The target was a DUF3284 domain-containing protein: MKIEKTLNIPAEFFYNKVIDSVIFDVRQATGKDLTRKQLKNFEYVKTFSKNSRAKIKIDEVVENQTYQFKTSTTKNDFVARYDIEPLTDSSCKVSYTETMKSFGFMQQMNDMVLGIVVGMFKRRHFKKMLTMIEQSY

The starting design was a 77-residue minibinder: QKPFFSVDKFKKIVQIINVSGLNPESVVEFLEISIEFAESEKQKEIIKKMIKAVEESDFSELLKLVEEYEEVEKEEQ

Modelled complex:
Amino acid sequence: MKIEKTLNIPAEFFYNKVIDSVIFDVRQATGKDLTRKQLKNFEYVKTFSKNSRAKIKIDEVVENQTYQFKTSTTKNDFVARYDIEPLTDSSCKVSYTETMKSFGFMQQMNDMVLGIVVGMFKRRHFKKMLTMIEQSY
Amino acid sequence: QKPFFSVDKFKKIVQIINVSGLNPESVVEFLEISIEFAESEKQKEIIKKMIKAVEESDFSELLKLVEEYEEVEKEEQ
């Protein structure tokens, strides 16, 4: 999945919202209050439901420019990347990219149908997130 | 008056963007949160039917519900 959008907010504002949410997420999952300098290469585990867990690794944190993380489960690796390009002092272009590696197999038709359902809503939710950040400025 | 930025709503939307598991339990949780972001009662009703279909492993019904959801969105534009 790839989404690009121009936002009428500074690149720094968008970046700060994303990174603040990451620091919050780490605190919720681990109880640790990380500084921004401590984020790169940090790994933590999240529990999403009774039997669903993922390991998250923060791969790249480049101030006002880039945030990348990897989520690993028993079924797949998922890599998400933000690239933020300033256009003016009050606008930026946000590029969001996802890639997924599946480790096989099991009920492959069922996983394909579930993937269609999740993918449909995920794109809608991401666009909503961008709107929420822009409206908060 | 500008819309208030809801930290709780933002955290929930970030949470479900990061979902990568495709087991039924994770998909049900994802869909339950997705109800909060639906724009109409018709959309919410379809998502509730999707949850039931996942719980019952009725994947042909899930595909029909995807089409129904997209049609409802077109009608509401």

The binder's four helices met a largely hydrophobic helical stretch of the target, including Val113, Leu114, Val117, Val118, Phe121, His125 and Met129. Its first helix also reached target Phe24 and the strand residues Phe69 and Phe78. All structures and binding effects described here were computed, not measured.

## Step 1: positions 15, 59 and 70

The first binder mutations were p.Gln15Val, p.Phe59Gly and p.Glu70Phe. Phe59 had rested on target Asn110, Val113 and Leu114. The changes were predicted to hurt binding and were dropped. Gly59 only grazed target Val113, and Val15 lacked a steady partner. Glycine may also have loosened the binder's fourth helix.

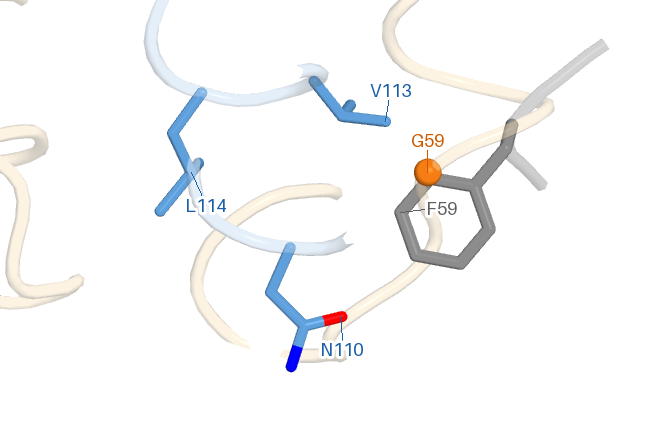
The p.Phe59Gly site, with the old side chain gray, the new residue orange, and target Asn110, Val113 and Leu114 blue. Each close-up shows one of several predicted models, with close polar atoms joined by dashes; the discussion ignores those that don't recur across predictions.

## Step 2: positions 17, 25 and 62

Next came p.Ile17Leu, p.Glu25Arg and p.Leu62Arg. Ile17 had made a backbone hydrogen bond to target Lys122, while Leu62 covered target Val113 and Val117. The variant lost predicted affinity and was set aside. Leu17 kept its packing without that bond, and Arg62 left target Val117. A charge probably suited this nonpolar patch poorly.

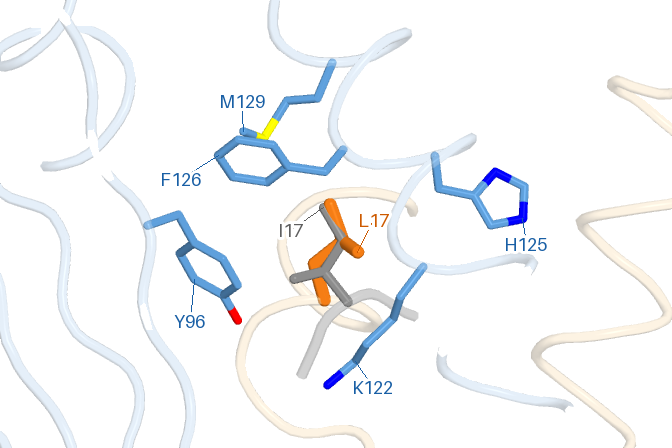
The p.Ile17Leu site with target Lys122, His125, Phe126 and Met129.

## Step 3: positions 2, 5 and 22

This step combined p.Lys2His, p.Phe5Leu and p.Leu22Met. Phe5 had touched target Met132, and Leu22 target Leu114, Gly115 and Val118. In silico, affinity hardly changed, so the starting design stayed. In a shifted pose, Met22 met target Met100, Asp111 and Val118, perhaps exchanging comparable contacts.

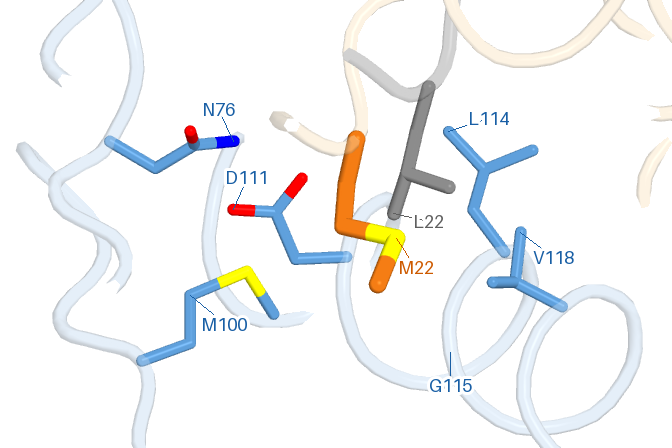
The p.Leu22Met site with target Met100, Asp111, Leu114 and Val118.

## Step 4: positions 10, 29 and 30

Before p.Phe10Tyr, p.Glu29His and p.Phe30Ile, Phe10 lay against target Met129 and Ile133, Glu29 bonded to target Ser49, and Phe30 spanned target Val118, Phe121, Lys122 and His125. The changes were predicted to be roughly neutral and were not kept. Tyr10 added hydrogen bonds to target Ser21 and the Lys17 backbone, but His29 lost its bond and Ile30 retained only target Val118. Gains and losses may have cancelled.

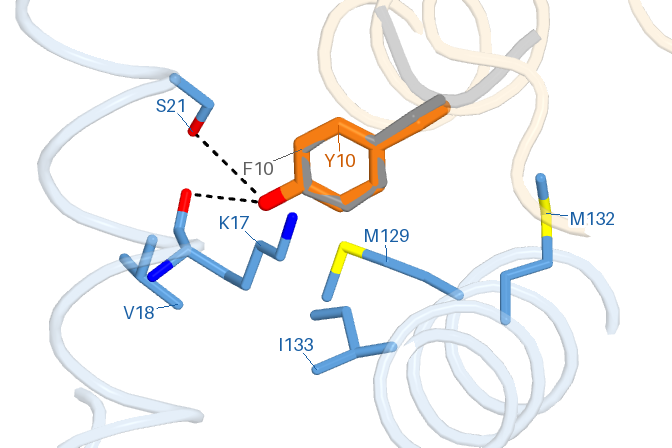
The p.Phe10Tyr site with target Lys17, Ser21, Met129 and Ile133.

## Step 5: positions 14, 19 and 62

The mutations p.Val14Lys, p.Val19Arg and p.Leu62Trp replaced two lightly engaged valines and the leucine on target Val113 and Val117. The variant lost much of its predicted affinity and was discarded. No reliable bound arrangement emerged, so contacts could not explain the result, though the larger side chains may have crowded the interface.

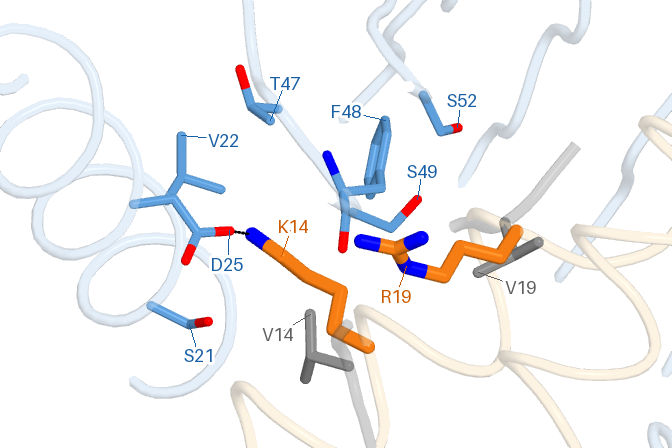
The p.Val19Arg and p.Val14Lys sites with target Ser21, Asp25 and Phe48.

## Step 6: positions 3, 18 and 23

Of the residues replaced by p.Pro3Leu, p.Asn18Gln and p.Asn23Glu, only Asn18 had a firm partner, target Phe69. In silico, the mutations raised affinity, giving a new best design so far. The pose shifted, and Leu3 reached target Lys17. Gln18 lay against target Thr71 and Phe78 and hydrogen-bonded to target Asn76. Its longer reach plausibly helped, although it was not tested alone.

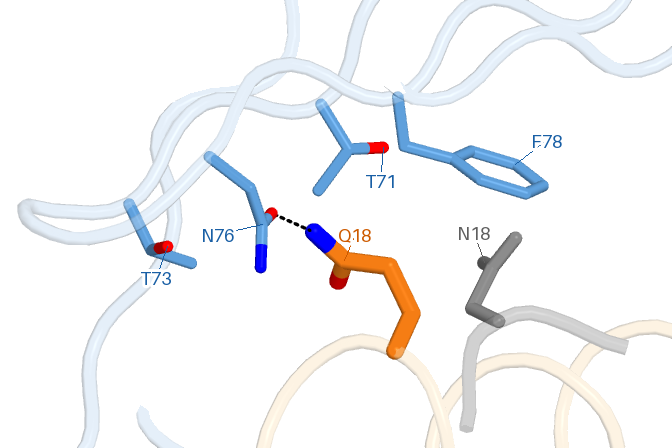
The p.Asn18Gln site with target Thr71, Asn76 and Phe78, the old binder overlaid on the new pose.

## Step 7: positions 3, 37 and 59

Next were p.Leu3Gln, p.Phe37Tyr and p.Phe59Ala. Phe37 had contacted target His125 and Lys128, and Phe59 target Asn110, Val113 and Leu114. The changes were about neutral for predicted binding and were not adopted. Tyr37 kept only target His125, and Ala59 only target Val113. The pose moved, and new packing by binder Phe10 and Lys11 may have compensated.

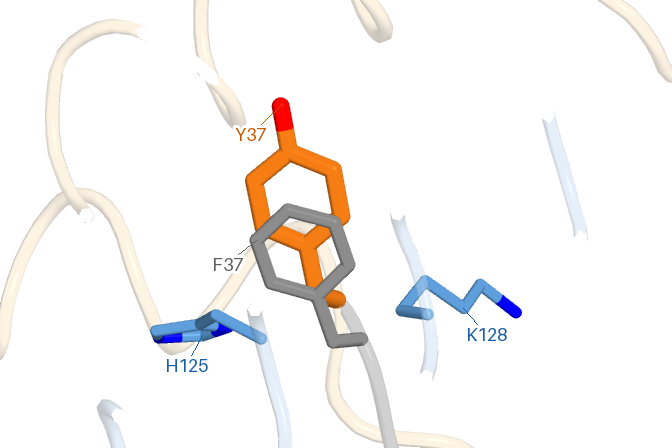
The p.Phe37Tyr site with target His125 and Lys128.

## Step 8: positions 3, 22 and 62

The mutations p.Leu3Glu, p.Leu22Met and p.Leu62Phe replaced leucines touching target Lys17, the Leu114 region and the Val113–Val117 pair, respectively. The variant's predicted affinity fell sharply, and it was dropped. It could not be placed dependably on the target. Since Met22 had been tolerated earlier, Phe62 or Glu3 seemed the likelier cause.

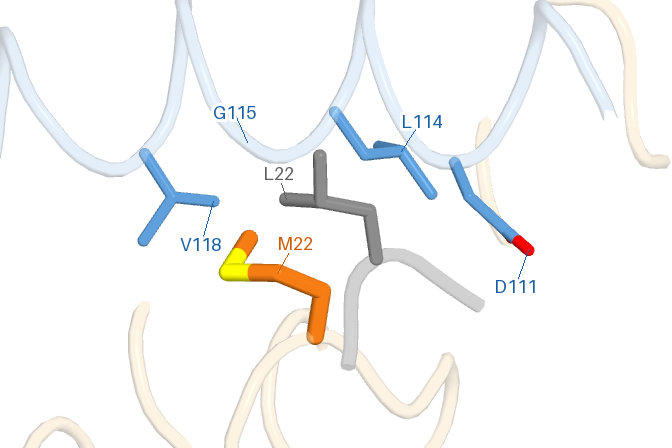
The p.Leu22Met site with target Asp111, Leu114, Gly115 and Val118.

## Step 9: positions 4, 18 and 73

Before p.Phe4Gln, p.Gln18Leu and p.Glu73Trp, Phe4 touched target Asp20, Gln18 bonded to target Asn76, and Glu73 formed a salt bridge with target Arg124. In silico, the mutations lowered affinity and were not retained. In a shifted pose, Gln4 disengaged, Leu18 merely brushed target Phe69 and Thr71, and Trp73 kept only packing. Losing the polar pairings probably contributed, although binder Glu70 took up a bridge to target Arg124.

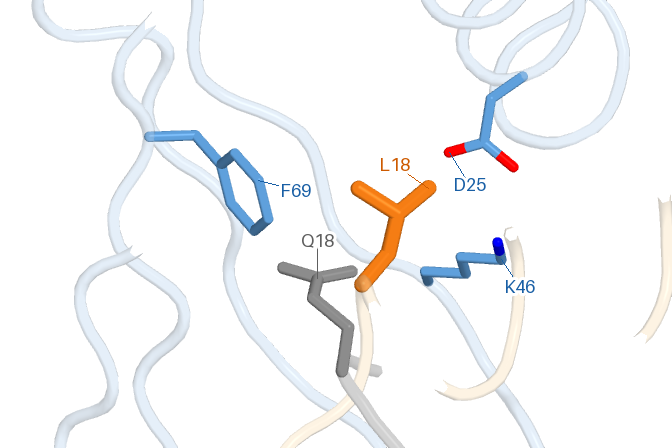
The p.Gln18Leu site with target Asp25, Lys46 and Phe69, the old binder overlaid on the new pose.

## Step 10: positions 11, 22 and 59

This step brought p.Lys11Arg, p.Leu22Glu and p.Phe59Tyr. Lys11 had hydrogen-bonded to target Ser21, while Leu22 and Phe59 both met target Leu114. The changes were predicted to help binding, and all were carried forward. Arg11 added a salt bridge to target Asp25 and a bond to the target's Ser21 backbone, plausibly outweighing repulsion from target Lys46. Glu22 made only light contacts, and Tyr59 covered target Val113 and Leu114.

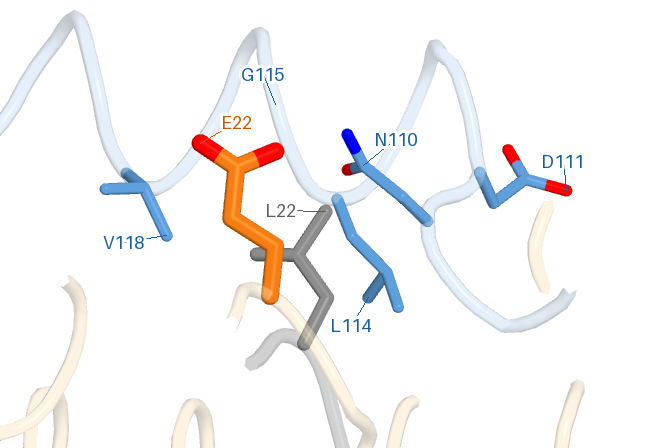
The p.Leu22Glu site with target Asp111, Leu114, Gly115 and Val118.

## Step 11: positions 2, 14 and 50

Then came p.Lys2Ser, p.Val14Gln and p.Met50Phe. Val14 had touched target Phe78 and Lys122, and Met50 target Phe121. The variant roughly matched the predicted affinity of the best design so far, which stayed. Gln14 hydrogen-bonded to target Tyr96 and Glu98, and Phe50 added target Val117 and Met120. Packing lost by binder Leu31 and Ser34 may have offset this.

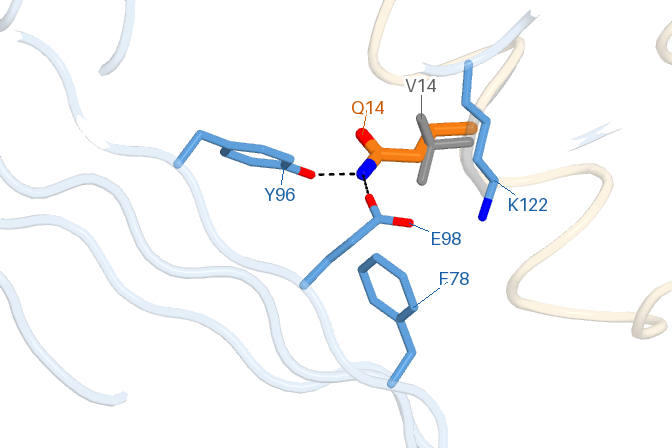
The p.Val14Gln site with target Phe78, Tyr96, Glu98 and Lys122.

## Step 12: positions 8, 15 and 50

Before p.Asp8Gln, p.Gln15Phe and p.Met50Phe, Asp8 lay against target Phe24, and Gln15 hydrogen-bonded to target Lys46. In silico, the set lowered affinity and was dropped. Phe15 pressed against target Lys46, Phe48 and Ala54 without that bond, and binder Arg11 lost its bonds to target Ser21. With Phe50 tolerated previously, these polar losses seemed the likelier explanation.

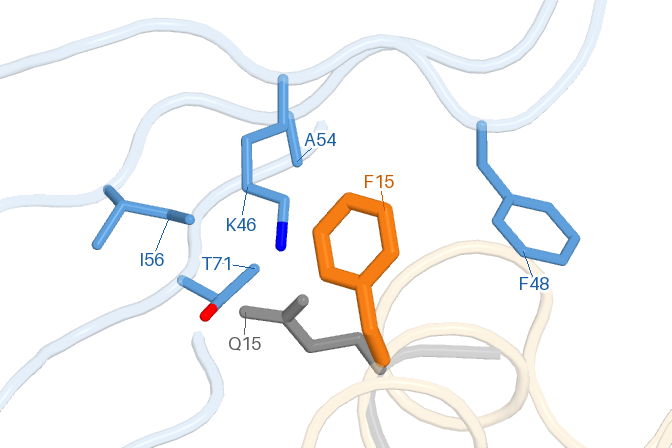
The p.Gln15Phe site with target Lys46, Phe48 and Ala54.

## Step 13: positions 62, 66 and 73

The mutations p.Leu62His, p.Val66Arg and p.Glu73Asp altered the binder helix facing target Val113, Val117, Met120 and Arg124. They were predicted to hurt binding and were not kept. His62 and Asp73 preserved the earlier contacts, while Arg66 lay across target Ile116, Val117 and Met120. Burying polar groups on this oily surface was probably costly.

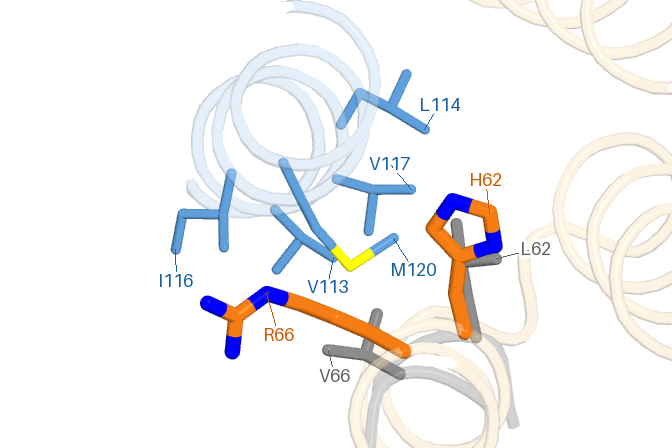
The p.Leu62His and p.Val66Arg sites with target Val113, Ile116, Val117 and Met120.

## Step 14: positions 3, 20 and 37

Before p.Leu3Tyr, p.Ser20Glu and p.Phe37Leu, Leu3 touched a target patch including Lys17 and Met132, Ser20 made a backbone hydrogen bond to target Lys75, and Phe37 met target His125. The variant gained predicted affinity and became the best design so far. Tyr3 had no steady partner, but Glu20 bonded to the side chain and backbone of target Ser49, and Leu37 contacted target Arg124, His125 and Lys128. Either addition could have contributed.

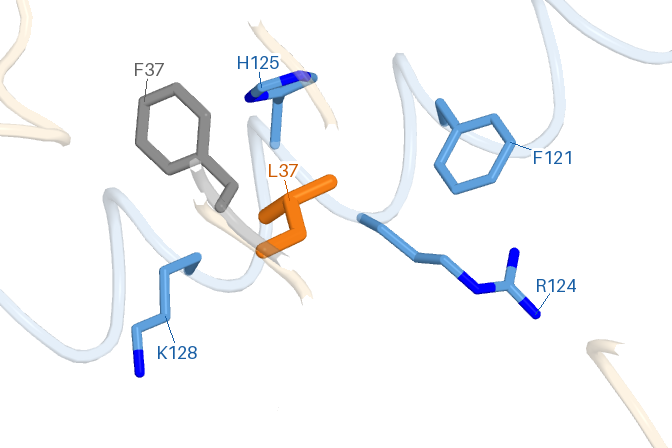
The p.Phe37Leu site with target Arg124, His125 and Lys128.

## Step 15: positions 2, 7 and 8

Next came p.Lys2Ser, p.Val7Ile and p.Asp8Gln. Val7 had sat against target Val18, Ser21 and Met129, and Asp8 had hydrogen-bonded to that serine. In silico, affinity fell, and the mutations were dropped. Ile7 traded target Val18 for Lys17 and Ile133, Gln8 lost the hydrogen bonds, and binder Arg11 lost its bridge to target Asp25. Disturbing this network probably mattered.

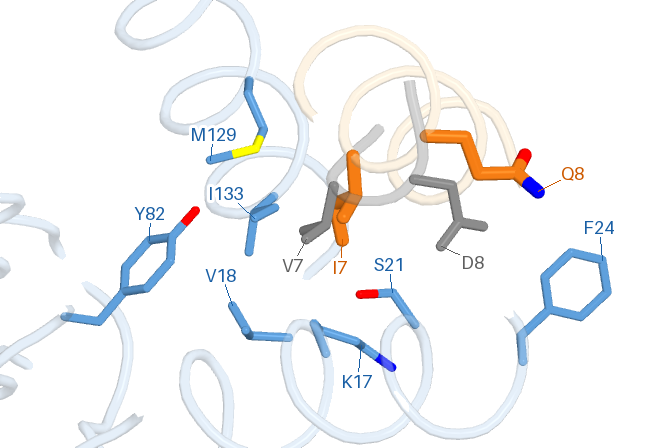
The p.Val7Ile and p.Asp8Gln sites with target Val18, Ser21, Phe24 and Met129.

## Step 16: positions 15, 22 and 23

This step combined p.Gln15Tyr, p.Glu22Leu and p.Glu23Ser. Gln15 had hydrogen-bonded to target Lys46 and Thr71, and Glu22 had touched target Val118. The variant suffered a large predicted loss of affinity and was discarded. Leu22 regained target Leu114 and Gly115, while Tyr15 lay against target Lys46 and Phe48 without either bond. That loss may have contributed, but the contacts did not fully explain so large a fall.

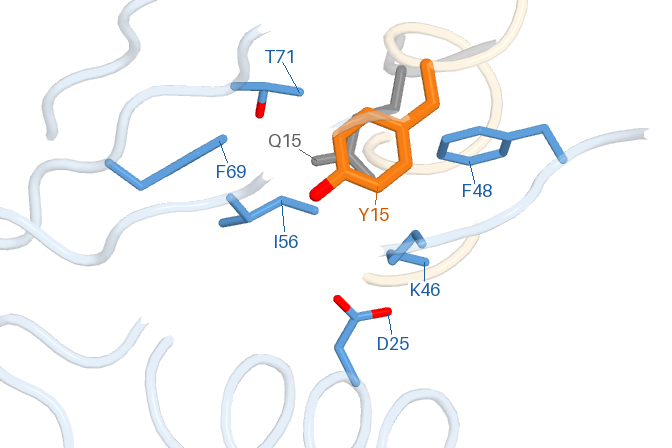
The p.Gln15Tyr site with target Lys46, Phe48 and Thr71.

## The resulting design

The best design overall carried the mutations of steps 6, 10 and 14, with Tyr3 superseding Leu3, and was predicted to bind far better than the start: QKYFFSVDKFRKIVQIIQVEGEEPESVVEFLEISIELAESEKQKEIIKKMIKAVEESDYSELLKLVEEYEEVEKEEQ

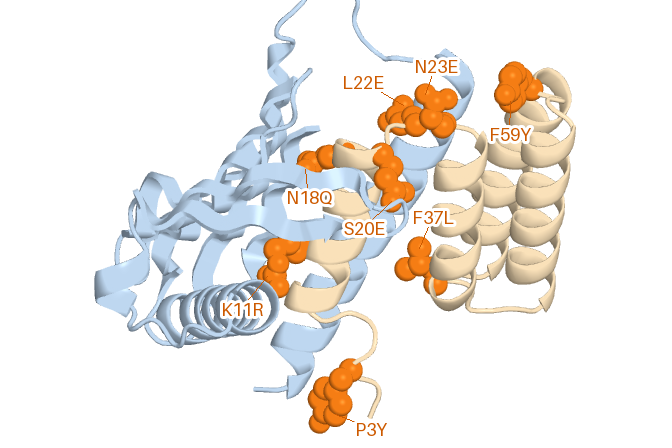
The final complex, with the target pale blue, the binder pale orange, and side chains differing from the start as orange spheres.

The predictions favored a nonpolar face over the target's helical stretch, supplied by binder Phe10, Ile17, Val27, Phe30, Leu31, Leu37, Met50, Leu62 and Val66. Leucine appeared to suit position 62, since every set placing arginine, histidine or a large aromatic there fared worse. Position 59 was more permissive, accepting tyrosine or alanine.

Beside that face, they favored polar partners: binder Asp8 and Arg11 for target Ser21 and Asp25, Gln15 for target Lys46 and Thr71, Gln18 for target Glu98 in the final pose, Glu20 for target Ser49, and Glu73 for target Arg124. They disfavored sets that exchanged either glutamine for a hydrophobic or aromatic residue, replaced binder Asp8 with glutamine, or laid arginine on the patch around target Val117. Because mutations always came in groups, each single-position preference remained an inference.